Design review: a nanobody against a ubiquitin-like domain from Paenibacillaceae

The target was a ubiquitin-like domain-containing protein from Paenibacillaceae, and the sequence used may be one domain of a longer protein. Ubiquitin-like domains are small, compact folds in which a β-sheet packs against a helix.

Target sequence: MIFLYVYEQGNPPALCLPVNPEDKWAEFKQVIGGLYKLNADEAKMTYFDEPFTPQDDRTLAELGIKHKGLLKIVG

The site discussed here combined a strand, Leu15 to Val19, with helical residues between Glu27 and Tyr36. Around them lay loop residues: Met1, Asn11 to Pro13, Asn20, Asp23 and Lys37. Much of this surface was apolar, but Glu27 and Asp23 brought negative charge, Lys37 brought positive charge, and the asparagines offered hydrogen-bonding groups.

The binder was a nanobody, a single antibody domain that usually reaches its target through three loops, CDR1, CDR2 and CDR3. Residues are numbered sequentially along each chain.

Starting nanobody: QVQLVESGGGSVQAGGSLRLSCAASGYTSGIYFMAWFRQAPGKGDERVAVIEIASGITNYADSVKGRFTISQDNAKNTVYLQMNSLKPEDTALYYCASLSRTSNGPLKFNWGQGTQVTVSS

The two are predicted to dock like this:
């Protein structure tokens, strides 16, 4: 288990989420959608300020998510 | 799985107060966050308050800061939303949510059914 910080642009502070690096994006994106009431497939995201384009069948680890990572929702 | 039941909604006049409760049951030891959301007629949902269960750290929407307070009673697995200085624009269905996981399961976001709050001028 690792901690992932999630931040929505203009909506501080970031939330610190305990995630399993082996969880699939398909499942984790539902958490994002619920937490921020958005469509995670249409949201623009960055990981450590680099563009982040996840795929449903990839794990968080395969997408490069690391302990104390920062995932931002920017649009 | 976590089940959430809200209570405490009702009708009040502007300037009044209400306290909402959200009782959690099931696998409550895996809850990381509890939150209050509201959905007003014709508007999208708004996250109004969040509490981190282990730390007690809270977060509020700007629209409710200074008027609403989220708190917890861990012995009862319950969070509260104290709503003071209510305004007609606070009229909404208020529902709680939890972010939780079992030891071997995926992280899950769960919703209650909600409790109606109506504030008349």
């Amino acid at each position: 288990m690792i901690f992932l910080y999630v931040y929505e642009q203009g909506n501080p502070p970031a939330l610190c989420l305990p995630v399993n690096p082996e969880d699939k994006w398909a499942e984790f994106k539902q958490v994002i959608g619920g937490l921020y009431k958005l469509n995670a497939d249409e949201a623009k995201m960055t990981y450590f300020d680099e563009p982040f384009t996840p795929q449903d069948d990839r794990t968080l680890a395969e997408l490069g998510i690391k302990h104390k990572g920062l995932l931002k929702i920017v649009g | 799985q976590v089940q959430l039941v809200e209570s405490g909604g009702g009708s009040v006049q502007a300037g009044g107060s209400l306290r909402l409760s959200c009782a959690a049951s099931g696998y409550t030891s895996g809850i990381y966050f509890m939150a209050w959301f509201r959905q007003a007629p014709g508007k999208g949902d708004e996250r109004v308050a969040v509490i981190e269960i282990a730390s007690g750290i809270t977060n509020y929407a700007d629209s409710v800061k200074g008027r609403f307070t989220i708190s917890q009673d861990n012995a009862k697995n319950t969070v509260y939303l104290q709503m003071n200085s209510l305004k007609p624009e606070d009229t909404a269905l208020y529902y709680c949510a939890s972010l939780s996981r079992t030891s071997n399961g995926p992280l899950k976001f769960n919703w209650g059914q909600g409790t109606q709050v109506t504030v008349s001028s």

All structures and all verdicts on binding below were computed; none was measured in a laboratory. Each mutant was compared with the parent sequence, meaning the best design up to that point.

1. The first mutant carried Leu107Thr, in CDR3 of the nanobody. It was less likely to bind than the parent sequence, by the model, so the parent was kept. Neither version could be placed on the target with confidence, so no contact of residue 107 could be compared. Threonine is smaller and more polar than leucine, which may have suited an apolar surface less well.

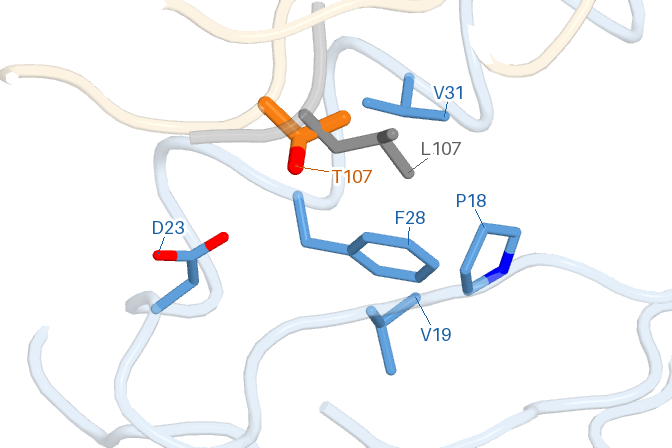
Close-up of Leu107Thr, with the old side chain in gray, the new one in orange and target residues Pro18, Val19, Asp23, Phe28 and Val31 in blue. These views use one predicted model apiece and draw its polar contacts as dashes; the text counts only contacts that most of the models share.

2. The same CDR3 position was then changed by Leu107Met. By the model, this mutant was about as likely to bind as the parent sequence, which stayed in place. Again, neither complex was modelled confidently enough to read contacts. Methionine is apolar and close to leucine in size, a likely reason why so little changed.

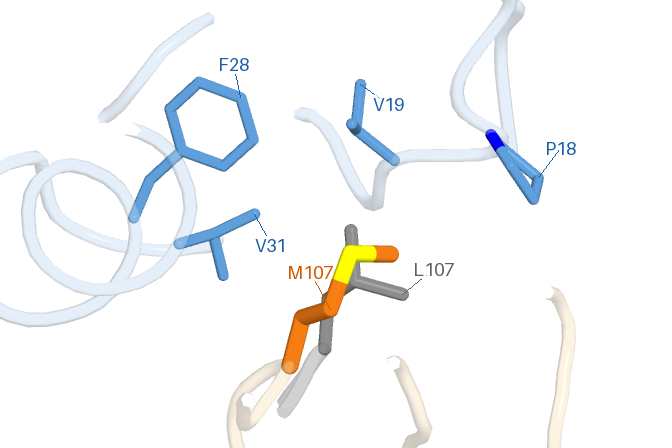
Close-up of Leu107Met, with target residues Pro18, Val19, Phe28 and Val31.

3. In CDR1, the mutation was Phe33Ser. The model rated the mutant less likely to bind, and the parent sequence was retained. No reliable contacts were available before or after. The swap replaced a large aromatic side chain with a small polar one, and that loss of apolar surface may have counted against it.

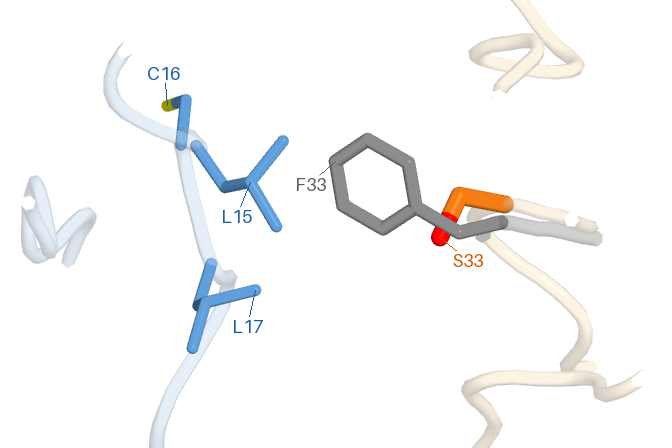
Close-up of Phe33Ser, with target residues Leu15, Cys16 and Leu17.

4. Asn59Val altered CDR2. The mutant came out about as likely to bind as the parent sequence, by the model, and was not carried forward. The parent offered no dependable contact at residue 59, whereas the new valine was modelled against the target's Pro13. Valine gave up asparagine's polar group for an apolar surface; any gain from touching proline was apparently too small to shift the prediction.

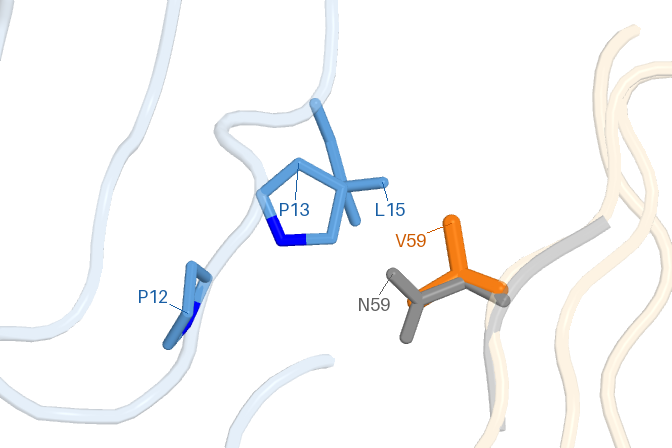
Close-up of Asn59Val, with target residues Pro12, Pro13 and Leu15.

5. The next mutation, Arg101Tyr, was in CDR3. This mutant was less likely to bind than the parent sequence, by the model, and the parent stood. Position 101 had no trustworthy contacts in either version. Tyrosine lacks arginine's positive charge, which may have mattered on a surface that includes Asp23, although no contact with that residue was seen.

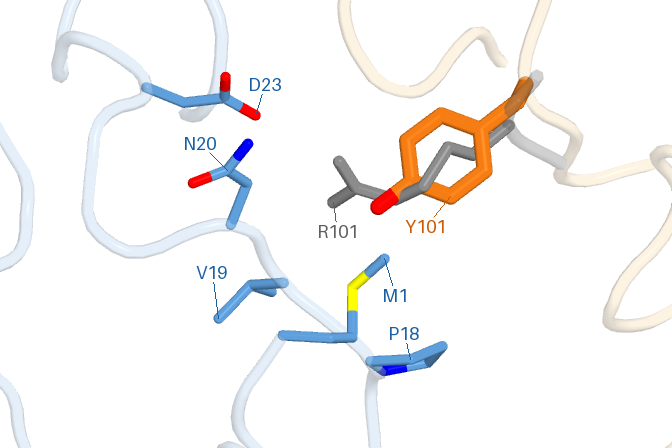
Close-up of Arg101Tyr, with target residues Met1, Pro18, Val19, Asn20 and Asp23.

6. Arg101Lys was made at the same position. The mutant was more likely to bind, by the model, and became the new parent sequence. Lys101 was modelled resting against the target's Val19 and hydrogen bonding to Asn20, where the arginine had shown no dependable contact. Lysine keeps the positive charge that tyrosine lacked, and its chain can meet both an apolar and a polar neighbor. Why it should surpass arginine could not be read from the contacts.

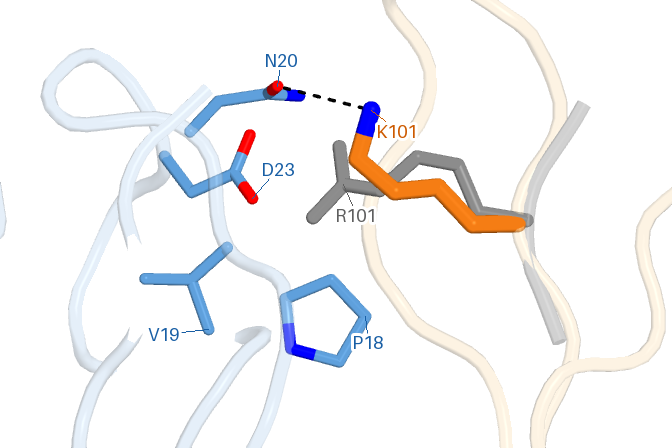
Close-up of Arg101Lys, with target residues Pro18, Val19, Asn20 and Asp23.

7. Tyr32Ile changed CDR1 in the Lys101 parent. It left the nanobody less likely to bind, by the model, and was set aside. In the parent sequence, Tyr32 lay against the target's Pro18; with isoleucine, the complex was no longer confidently modelled. Isoleucine is apolar but has no aromatic ring, so losing the ring's contact with proline may have contributed.

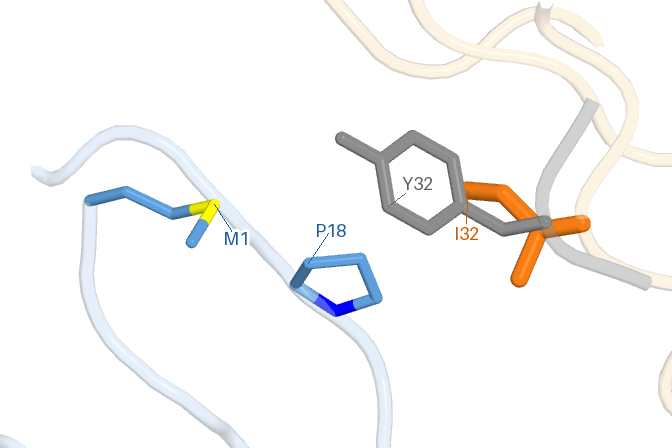
Close-up of Tyr32Ile, with target residues Met1 and Pro18.

8. In CDR2, the mutation was Asn59Asp. By the model, the mutant was less likely to bind than the parent sequence, which remained the reference. Asn59 had been in contact with the target's Pro13, and the aspartate had no reliable contact. The two side chains are similar in size, so the added negative charge is the likelier cause: it gains nothing from an apolar proline.

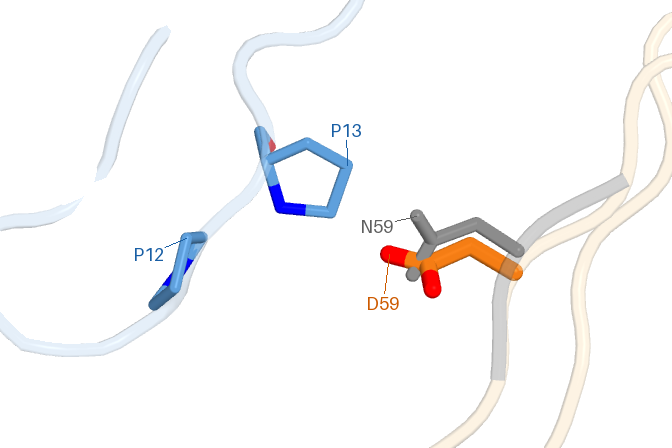
Close-up of Asn59Asp, with target residues Pro12 and Pro13.

9. Tyr32Phe returned to CDR1. This mutant, too, was less likely to bind, by the model, and the parent sequence was kept. Tyr32 had touched Pro18 on the target, while Phe32 could not be placed with confidence. Phenylalanine keeps the aromatic ring and loses only the hydroxyl group, so the ring alone was evidently not enough in the prediction. The listed contacts showed no role for the hydroxyl and did not explain the result.

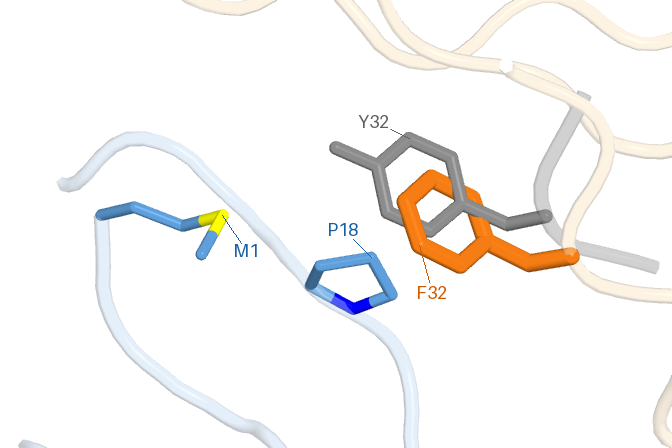
Close-up of Tyr32Phe, with target residues Met1 and Pro18.

10. Phe33Val was the next CDR1 mutation. The mutant was more likely to bind, by the model, and replaced the parent sequence. Phe33 had lain against the target's Cys16 and Leu17; Val33 made only slight contact with Leu17 and Leu35. Meanwhile, the nanobody's Glu52, in CDR2, gained contact with Cys16 and a hydrogen bond from its side chain to the Cys16 backbone. The smaller valine may have made room for Glu52 while staying apolar, unlike the serine tried earlier.

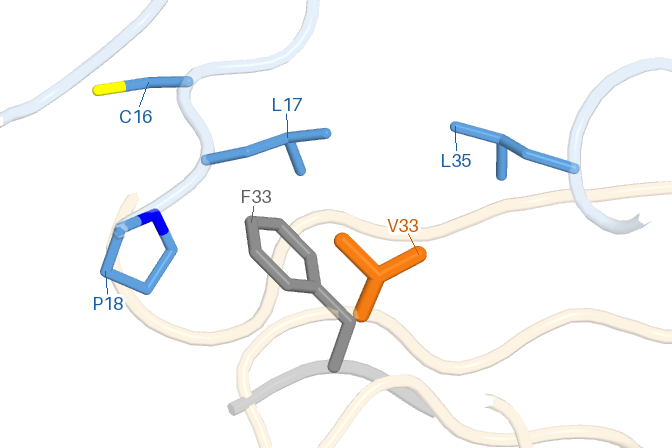
Close-up of Phe33Val, with target residues Cys16, Leu17, Pro18 and Leu35.

11. Glu52Ile then changed that CDR2 residue. The mutant was far less likely to bind, by the model, and the parent sequence was unchanged. Glu52's contact with Cys16 and its hydrogen bond to the backbone there were gone, and Ile52 lay against the target's Leu15 instead. Asn59 gained contact with Pro12, but Lys101 lost its contact with Pro18 and its hydrogen bond to Asn20, and the backbone of Gly105 lost its own hydrogen bond to Asn20. Isoleucine's side chain cannot hydrogen bond, which probably accounts for part of the fall.

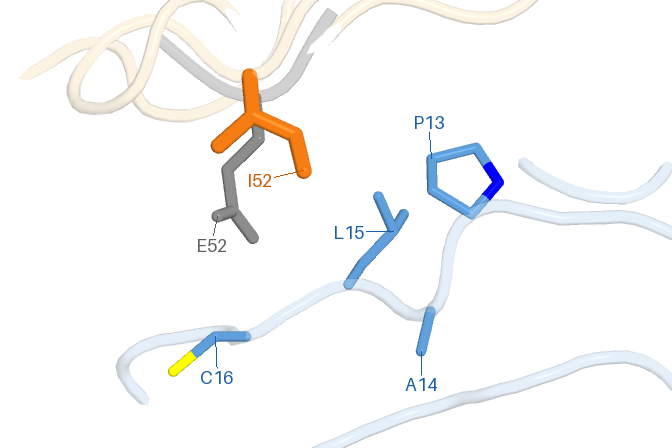
Close-up of Glu52Ile, with target residues Pro13, Ala14, Leu15 and Cys16.

12. Pro106Val was made in CDR3. By the model, the mutant was far less likely to bind, and the parent sequence was retained. Pro106 had rested against the target's Glu27; with valine, no confident placement was found. Valine is also small and apolar, so neither size nor polarity offers an obvious explanation.

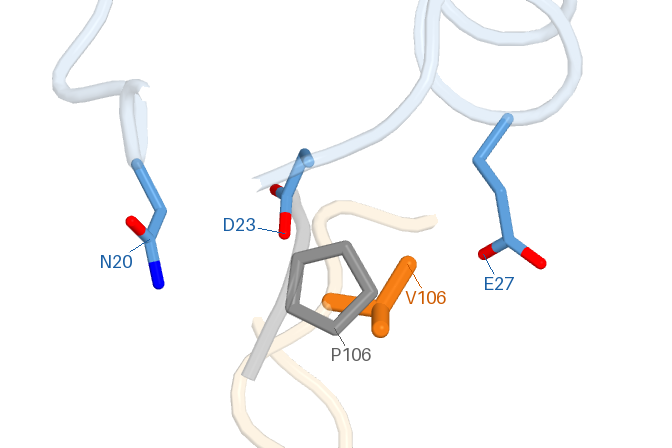
Close-up of Pro106Val, with target residues Asn20, Asp23 and Glu27.

13. Position 106 was changed again, by Pro106Arg. This mutant also proved far less likely to bind than the parent sequence, by the model, and was dropped. The contact with Glu27 could no longer be confirmed. Arginine's positive charge might have been expected to attract that glutamate, yet it did not rescue the prediction, and the contacts did not show why.

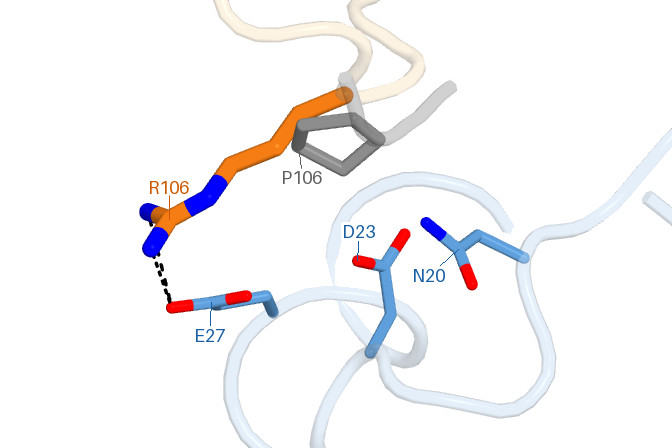
Close-up of Pro106Arg, with target residues Asn20, Asp23 and Glu27.

14. Pro106Glu put a negative charge at the same CDR3 position. The model judged the mutant far less likely to bind, and the parent sequence held. Once more, the proline's contact with Glu27 gave way to an uncertain complex. Repulsion between like charges could have added to the loss, but valine and arginine had fared similarly, so charge alone cannot explain it.

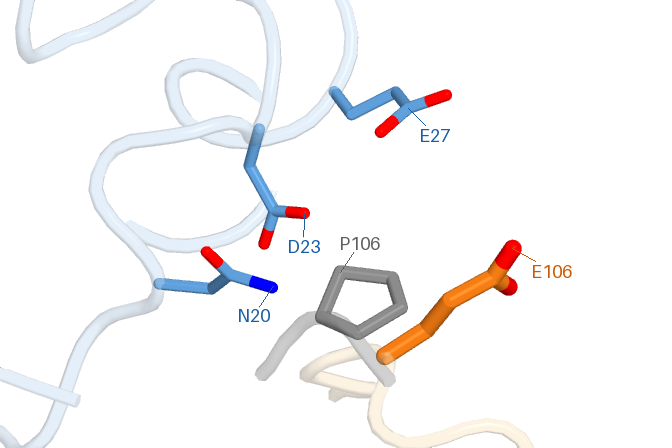
Close-up of Pro106Glu, with target residues Asn20, Asp23 and Glu27.

15. Glu52Lys, in CDR2, reversed the charge at position 52. It made the nanobody far less likely to bind, by the model, so the parent sequence stayed. Glu52 had touched Cys16 and hydrogen bonded to its backbone, and Lys52 had no dependable contact. Like isoleucine, lysine lacks glutamate's carboxylate, the group whose loss best fits both results.

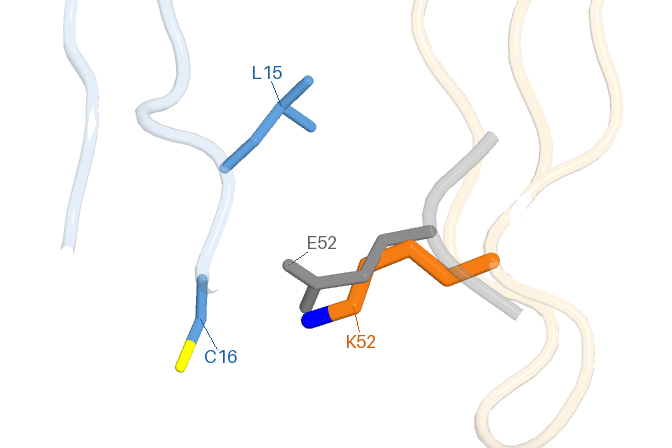
Close-up of Glu52Lys, with target residues Leu15 and Cys16.

16. Phe109Ile was made in CDR3. The mutant was far more likely to bind, by the model, and became the parent sequence. Phe109 had lain against the target's Gly34 and Leu35; Ile109 kept only Gly34. Two framework residues of the nanobody gained contacts, Phe37 with Leu35 and Trp111 with Gly34, while Asp45 lost a salt bridge with Lys37. The smaller isoleucine may have let the two aromatic residues come closer, at a price the model judged worth paying.

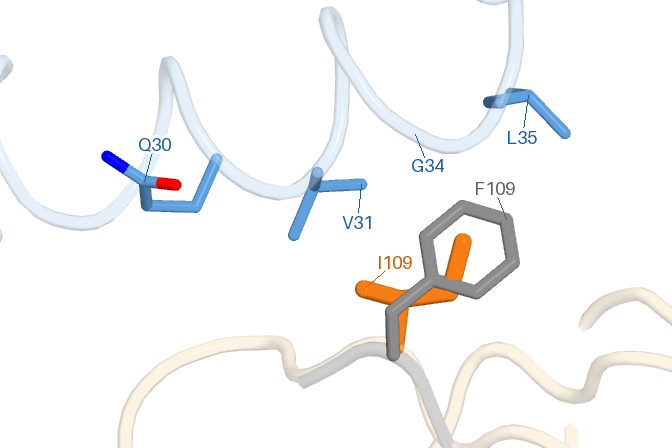
Close-up of Phe109Ile, with target residues Gln30, Val31, Gly34 and Leu35.

The best design overall was this last mutant, which combined Arg101Lys, Phe33Val and Phe109Ile. It was far more likely to bind than the starting nanobody, by the model, and its complex was modelled with confidence.

Final nanobody: QVQLVESGGGSVQAGGSLRLSCAASGYTSGIYVMAWFRQAPGKGDERVAVIEIASGITNYADSVKGRFTISQDNAKNTVYLQMNSLKPEDTALYYCASLSKTSNGPLKINWGQGTQVTVSS

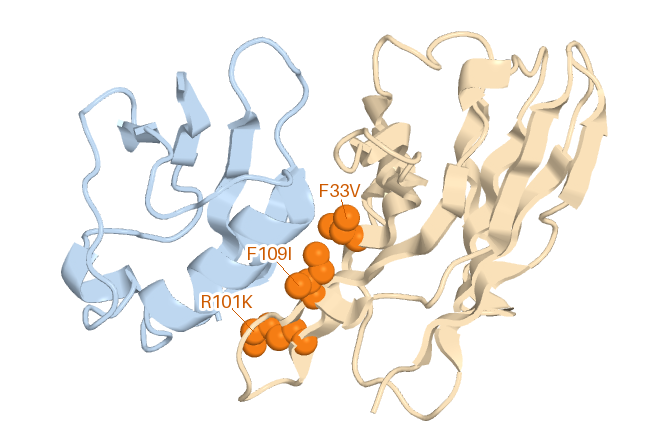
The whole final complex, with the target in pale blue, the nanobody in pale orange and the side chains that differ from the start as orange spheres.

What this target wanted from a binder, as far as the predictions go, was an apolar center with a few well-placed polar contacts around it. In the final model, Leu99 and Leu107 covered Leu17 and Val31, with Leu99 also reaching Leu35 and Leu107 reaching Pro18. The predictions favored an apolar residue at 107: methionine matched leucine, while threonine did worse. They also favored modest apolar side chains at 33 and 109, where valine and isoleucine improved on phenylalanine, but serine at 33 did not.

At the strand, position 52 called for glutamate, which bonded to the Cys16 backbone; isoleucine and lysine were both strongly disfavored. Position 101 favored lysine, which met Met1, Pro18, Val19 and Asn20, over arginine, and arginine over tyrosine. Tyrosine was preferred at 32, beside Pro18, for reasons the contacts only partly showed. At 59, asparagine bonded to Asn11 and to the Pro12 backbone; aspartate was disfavored, while valine had made little difference in an earlier parent.

Proline at 106, against Glu27, was best left alone, since an apolar, a positive and a negative replacement all failed badly in the predictions. Around Gly34 to Lys37, the framework residues Phe37, Asp45, Arg47, Tyr95 and Trp111 also made contact. None of them was mutated, so their importance remained an inference from the model.